Scientist: The starting design is a 75-residue minibinder against a tail fiber assembly protein from Citrobacter.
Target: MMDMKNFVISSPETEDEEFLAKHGAIILRDEHGREWYSSQRLFGTNTVKIMYDSDNVVRSITTDVSTLYPHQHSVAEVEEISDEVDIFGGWIYSDGYVVKNPSQPDAESQPSDESEKLRLRALADSEIEWLQDAVNSGIATEEESVLLDKWREYRIQLMRVDTENPIWPKTPND
Starting design: QEIAAEKFNKAFEELIKNGEASYEKIIELHDKYAEPYKKELKEEGLSDEEVEEFAEFFLKLYFARFRQYLNEANQ

In silico complex, binder last:
């Protein structure tokens, strides 16, 4: 299971990195000297990728590592996470586990319907963004194109939720 | 002379700086610079297949940078 800590912007060190940098890539390197784009292949296809900040707070969750830009962040992978985990400060990554953030128990323990709507919107935006990238690049499968449509419909219904009396739409993964 | 990738990056950074960035505007920049960019990759010796692969790769890098910018704005 990969855990790449504290990515910083770095000068290119190889011919491949120089080519990438010439064409607009920003080279990122972790504290062990591992370069981000060439290291993406080391992550499992079916694992959950957790991007976390310098306080170990979970800031992004994805199955597709190529959607991440981990400048000043770390990236780890886990087999799975609880459905409760979000990216709004209530969860930290620690040594292979995603656990509740002891510094923000109120953010986790007292979610408002407005906070839940924002959380679900952020998840939908993340899924739509990578699916839209795949479609625009011409590499999306038929399944991914259908999934994009389903997430777009979900986001529309989500934005219509009345936070005073919420009826939450089901995600396309249900 | 400035290459297409440098022009795209400058325009992208200006969109971010001015608060004007969106996926639609990034796609418009890609449409504007895609053919000059692919021509430059061919001149560097890449095959037609490699040219398409790298053009897609770099567009995805800009989407990833923009997505992270949005995520940080929501923190």
């Amino acid at each position: 299971m990969m855990d790449m800590k504290n990515f910083v912007i770095s000068s290119p060190e190889t011919e491949d990195e120089e080519f990438l940098a010439k064409h607009g890539a920003i080279i990122l390197r972790d504290e062990h000297g591992r370069e981000w784009y060439s290291s993406q292949r080391l992550f499992g296809t079916n694992t959950v990728k957790i991007m976390y900040d310098s306080d170990n707070v979970v800031r992004s969750i994805t199955t597709d590592v190529s959607t991440l830009y981990p400048h000043q962040h770390s990236v780890a992978e886990v087999e799975e996470i609880s459905d409760e985990v979000d990216i709004f400060g209530g969860w930290i990554y620690s040594d292979g586990y995603v656990v509740k953030n002891p510094s923000q128990p109120d953010a986790e323990s007292q979610p408002s319907d407005e906070s839940e709507k924002l959380r679900l919107r952020a998840l939908a935006d993340s899924e739509i963004e990578w699916l839209q990238d795949a479609v625009n690049s011409g590499i999306a499968t038929e399944e991914e194109s259908v999934l994009l449509d389903k997430w777009r419909e979900y986001r529309i219904q989500l934005m219509r939720v009345d936070t005073e009396n919420p009826i939450w739409p089901k995600t396309p993964n249900d | 002379q400035e290459i297409a990738a440098e022009k795209f990056n400058k325009a992208f950074e200006e969109l971010i700086k001015n608060g004007e960035a969106s996926y639609e505007k990034i796609i418009e920049l890609h449409d504007k610079y895609a053919e000059p960019y692919k021509k430059e990759l061919k001149e560097e010796g890449l095959s037609d297949e490699e040219v398409e692969e790298f053009a897609e790769f770099f567009l995805k890098l800009y989407f990833a940078r923009f997505r992270q910018y949005l995520n940080e704005a929501n923190q």
How does it sit?

Colleague: All the structures and binding outcomes here are computed, not measured. The binder's third helix lies along the target: F54, F57, F58 and L61 cover a patch formed by target F19, L20, H23, A25 and Y37, while A64, R65 and Q68 reach target T67, I26, Y69 and M51. From the other helices, binder A5, Y37, L41 and E44 surround target H23. This is our working design until a better one replaces it.

Scientist: Which binds more tightly, the Q68N variant or the working design?

Colleague: The working design, by prediction. Binder Q68 rests against target M51 and Y69. Asparagine has the same amide but is one carbon shorter and keeps only Y69, so reach probably matters here.

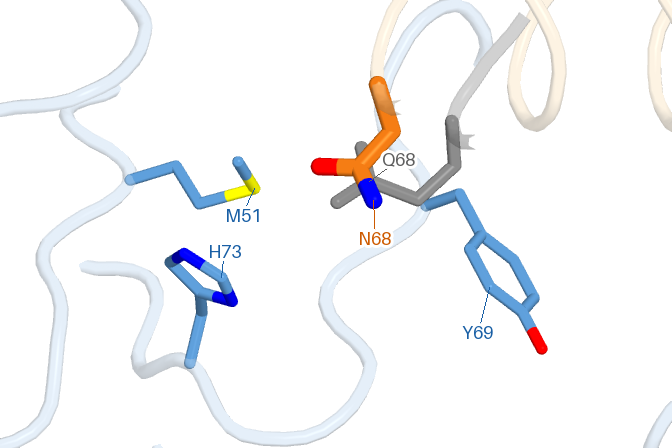
Q68N near target M51, Y69 and H73, with the old side chain gray, the new one orange and target residues blue. The close-ups each come from a single predicted structure, whose polar contacts are dashed; the discussion ignores those that don't recur across predictions.

Scientist: True or false: E56G+E72Y would cost some binding.

Colleague: True, predicted binding falls. Tyrosine 72 settles against target H73, which the glutamate only grazes, and position 56 has no steady contact either way. Glycine may destabilize the third helix, but the two mutations can't be judged separately.

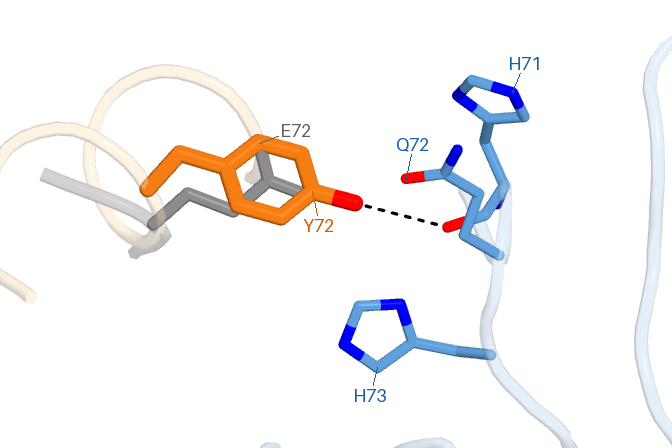
E72Y beside target H71, Q72 and H73.

Scientist: Is R65E tolerated without loss of affinity?

Colleague: No, predicted affinity drops sharply. Binder R65 lies across target I26 and Y69. Glutamate, shorter and opposite in charge, loses I26, and the binder shifts position.

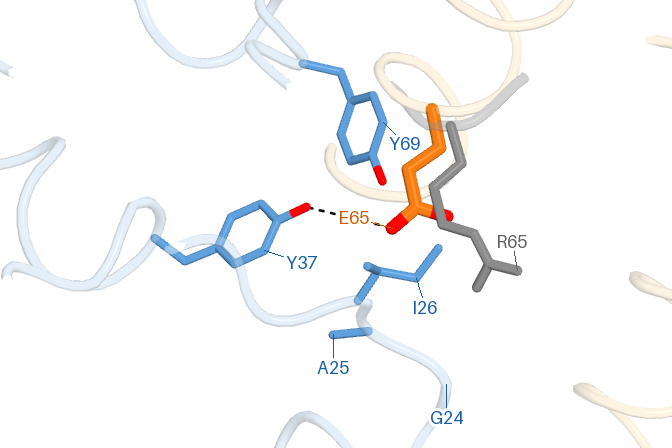
R65E near target I26 and Y69, with the old binder laid onto the new pose.

Scientist: How does F63W+A64L compare with the working design?

Colleague: The working design is expected to bind far more tightly. Binder A64 sits against target T67, while F63 has no steady partner. With both enlarged, no reliable bound arrangement emerges. Crowding near T67 is plausible, though either mutation could be responsible.

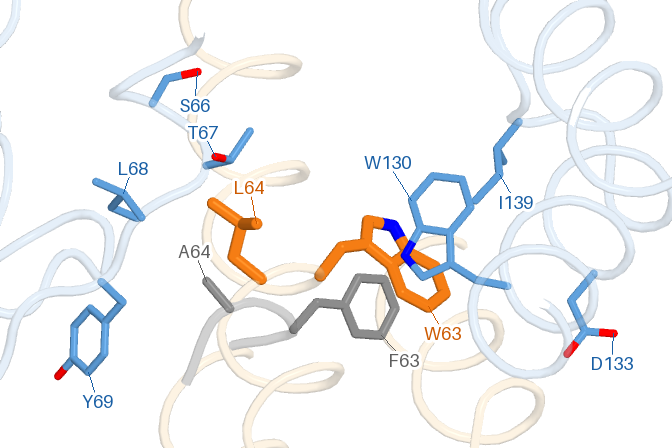
F63W+A64L near target T67, L68 and W130.

Scientist: Would R65Q cost binding?

Colleague: Yes, a great deal in the model. Glutamine keeps target Y69 but loses I26, and the binder moves. Since a neutral residue also fares badly, glutamate's negative charge is unlikely to be the whole explanation at this position.

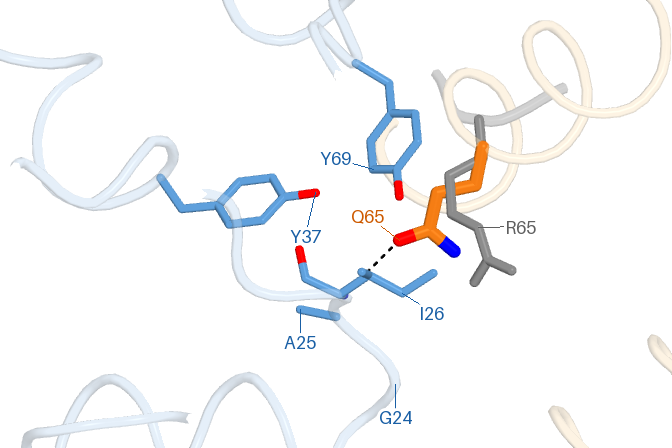
R65Q beside target G24, I26 and Y69.

Scientist: Is A5L+E72L tolerated?

Colleague: No, computed affinity falls steeply. Position 5 still touches target H23, and position 72 still only brushes H73. Binder Q68 gains a hydrogen bond to the target H71 backbone, but binder Y37 loses target H23 and F58 loses target L20. The larger residue at 5 may disturb that cluster, though it isn't tested alone.

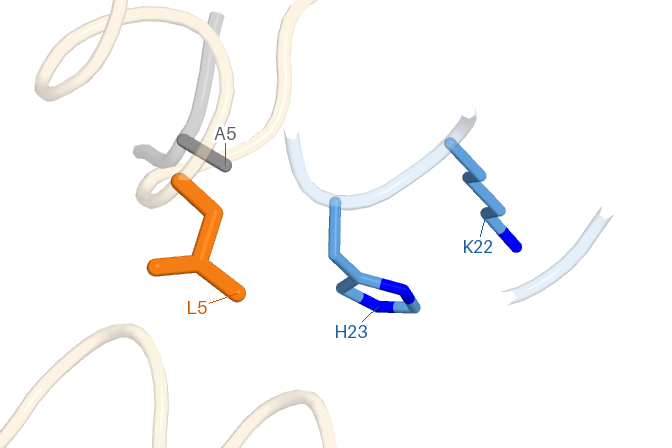
A5L next to target K22 and H23.

Scientist: Which holds the target better, F57V or the working design?

Colleague: The working design, by a wide predicted margin. The ring of binder F57 lies against target L20 and Y37, and with valine the binder has no convincing placement. A short, branched side chain presumably can't fill that space.

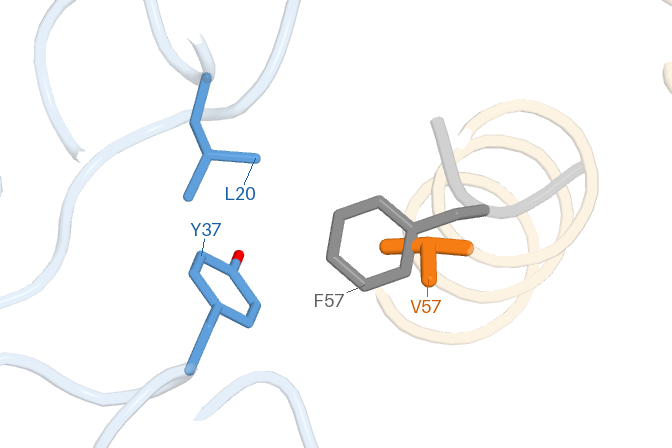
F57V with target L20 and Y37.

Scientist: True or false: L41Y+F58W would weaken binding.

Colleague: True, the predicted loss is large. Binder L41 and F58 both press on target F19 and H23, and F58 also meets L20. The variant's docking is too uncertain to assign contacts. Together, the bulkier side chains may overfill a snug space.

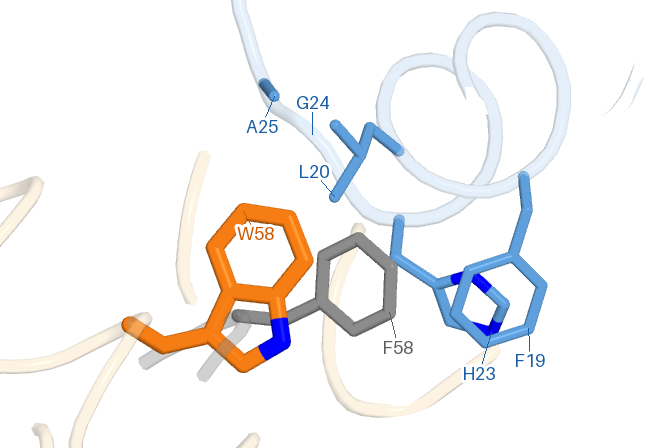
F58W among target F19, L20 and H23.

Scientist: Does affinity survive R65W?

Colleague: No, modelled affinity is much lower. Tryptophan touches both target I26 and Y69, as arginine does, yet the binder shifts. Keeping those partners is apparently not enough. Arginine's combination of length, flexibility and a charged, hydrogen-bonding tip may be what all three replacements lack.

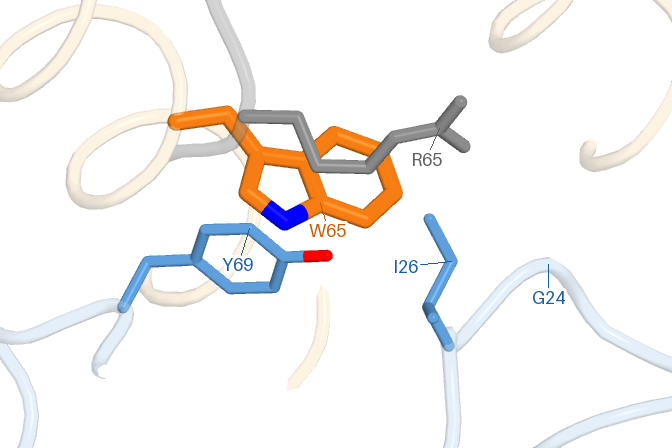
R65W against target G24, I26 and Y69.

Scientist: Between F57Y and the working design, which binds better?

Colleague: The working design is strongly favored in the predictions. Tyrosine keeps target Y37 but trades L20 for A25, and the binder repositions. Some contacts form elsewhere, but binder F58 loses target L20 and H23, and L61 loses target Y37. The added hydroxyl seems a poor fit for this largely nonpolar patch.

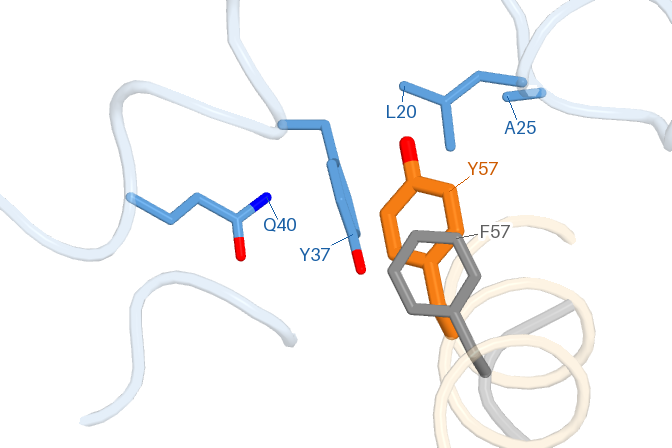
F57Y near target L20, A25 and Y37.

Scientist: True or false: F57M would give up some binding.

Colleague: True, and the computed loss is severe. Methionine still meets target L20 and Y37, although binder L61 loses target Y37. That hardly explains so large a drop. Taken with valine and tyrosine, it suggests the site prefers a flat ring with no polar group.

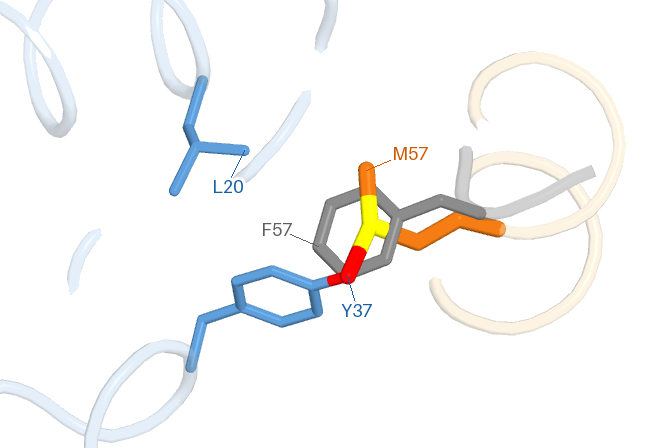
F57M beside target L20 and Y37.

Scientist: Can the binder take Y62S+A64T without losing affinity?

Colleague: No, it is predicted to lose a great deal, and no trustworthy complex emerges. Binder Y62 only skims target G24, while A64 touches target T67. Both designs that enlarge position 64 fare badly, hinting at limited room, but each carries a second mutation.

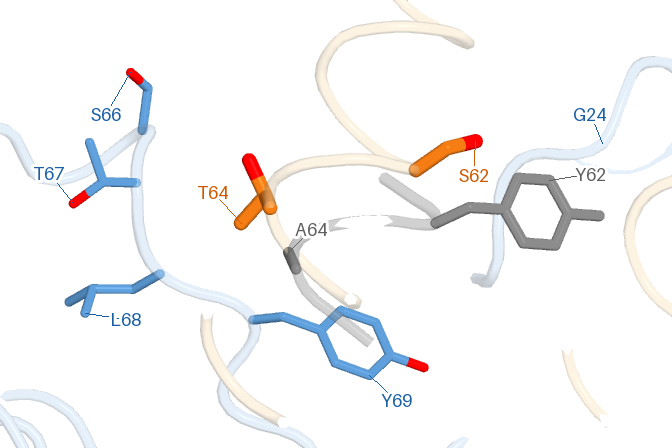
Y62S+A64T near target G24, T67 and L68.

Scientist: Which binds more tightly, the binder's Y37H variant or the working design?

Colleague: The Y37H variant, according to the prediction. Tyrosine in the second helix simply leans on target H23. Histidine keeps that contact and adds a hydrogen bond, probably because its smaller ring places a nitrogen within reach. Y37H becomes the working design.

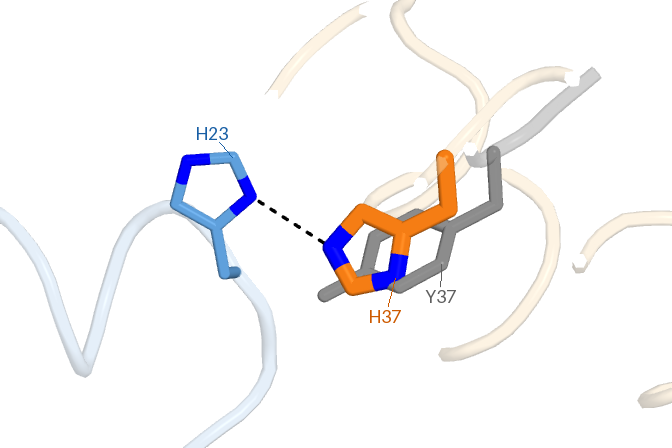
Binder mutation Y37H beside target H23.

Scientist: True or false: adding L61M+N71I would cost binding.

Colleague: False, predicted binding improves. Methionine 61 keeps target A25 and swaps target Y37 for G24. Asparagine 71 has no steady partner, whereas isoleucine lies against target M51 and R59, plausibly burying more nonpolar surface. The binder shifts, and its Q68 gains packing on target M51 and hydrogen bonds to H73 and the H71 backbone. Neither mutation can take sole credit, and both join Y37H in the working design.

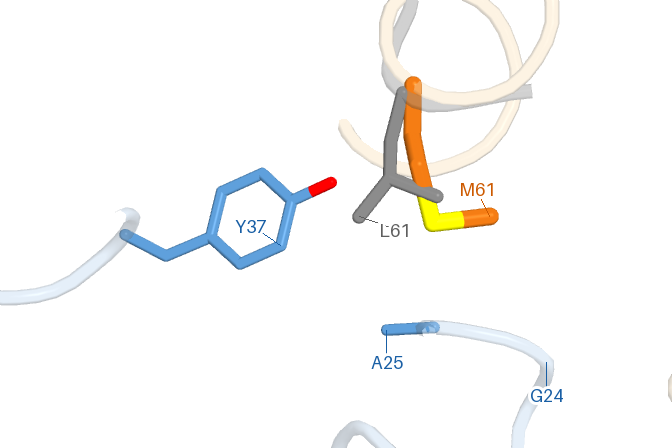
L61M with target G24, A25 and Y37.

Scientist: Is E56D+Q75L tolerated?

Colleague: Yes, with predicted affinity about unchanged. In the working design, binder E56 touches target I139, and Q75 rests on target R59 and hydrogen-bonds to H73. Neither replacement keeps a steady contact, and the binder moves, so those contacts look dispensable. With no gain, the working design stays as it is.

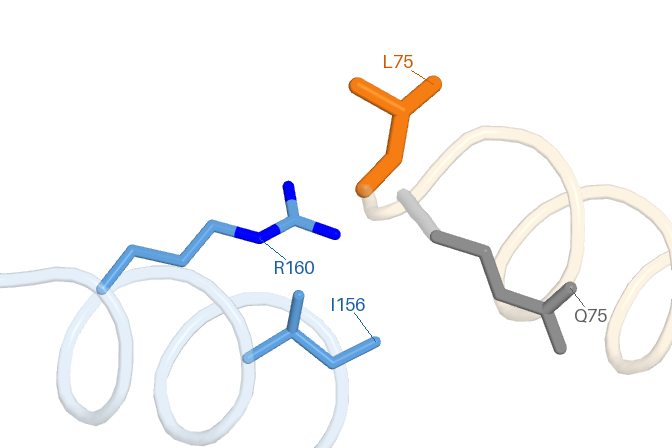
Q75L with target I156 and R160, the old binder laid onto the new pose.

Scientist: How does A5F+Y23S compare with the working design?

Colleague: The working design is expected to bind much better. Position 5 still touches target H23. Binder Y23 lies against target E129 and W130, and serine gives those up for contact and a hydrogen bond with D133. Binder E72 also loses its hydrogen bond to target H71, though M61 and Y62 gain contacts. Lost aromatic packing, added bulk at 5, or both could be responsible.

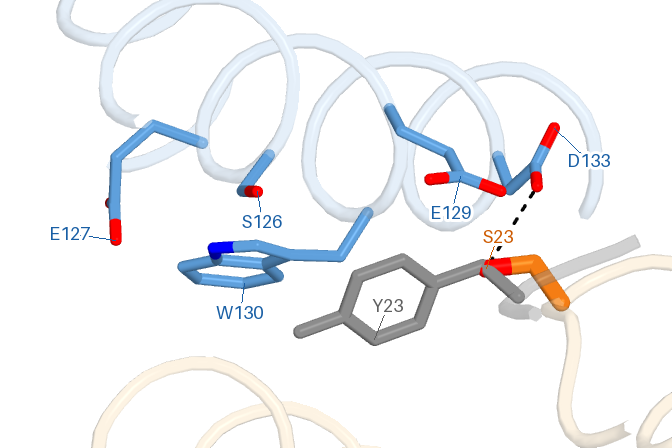
Y23S near target E129, W130 and D133.

Scientist: True or false: M61E+Y62Q would reduce binding.

Colleague: True, heavily so in the model. Glutamate 61 leaves target G24 and A25 to touch and hydrogen-bond with target Y37, while position 62 still only grazes G24. The binder shifts, its H37 loses target H23 entirely, and its I3 loses target K22. A charge in this nonpolar patch may be costly, but the mutation at 62 could contribute.

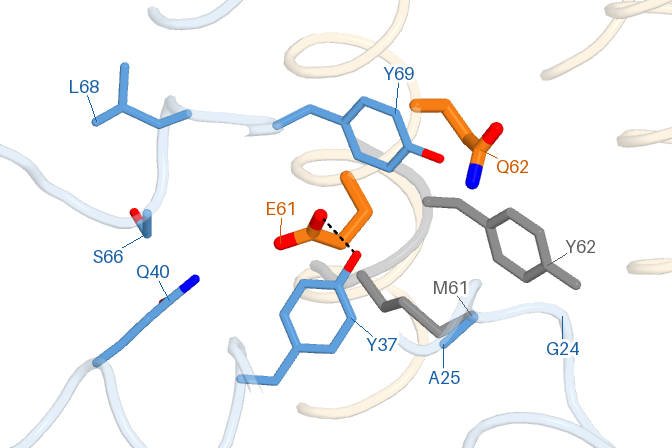
M61E+Y62Q near target G24, A25 and Y37.

Scientist: Which design is best overall?

Colleague: The one carrying Y37H+L61M+N71I. It is predicted to bind far better than the starting design, with a confidently modelled interface.
Final design: QEIAAEKFNKAFEELIKNGEASYEKIIELHDKYAEPHKKELKEEGLSDEEVEEFAEFFLKMYFARFRQYLIEANQ

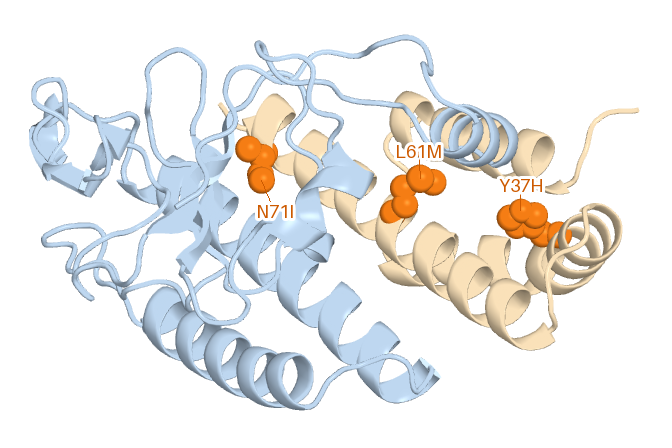
The whole final complex, with the target pale blue, the binder pale orange and side chains that differ from the start as orange spheres.

Scientist: So what does this target want from a binder?

Colleague: The predictions favor a close-fitting nonpolar face over target F19, L20 and Y37, supplied by binder L41, F54, F57 and F58, with phenylalanine preferred at 57. Around target H23, they favor histidine at binder 37, which hydrogen-bonds to it alongside E44.

Farther along, they favor arginine at 65, which in the final design lies on target I26 and Y69 and hydrogen-bonds to the G24 backbone, and glutamine at 68, long enough to reach target M51. Methionine at 61 and isoleucine at 71 are favored as a pair. Binder Y23, F63 and R67 also meet target W130, and K60 and R67 form salt bridges with target E144 and E127 respectively, though none of these is tested alone.

The clearest things to avoid are replacing F57 or R65 and shortening Q68. Paired mutations also caution against extra bulk at 5, 41, 58 or 64, a small residue at 23, a charge at 61 and glycine within the third helix. A new hydrogen bond is no guarantee of better predicted binding when the packing around it is lost.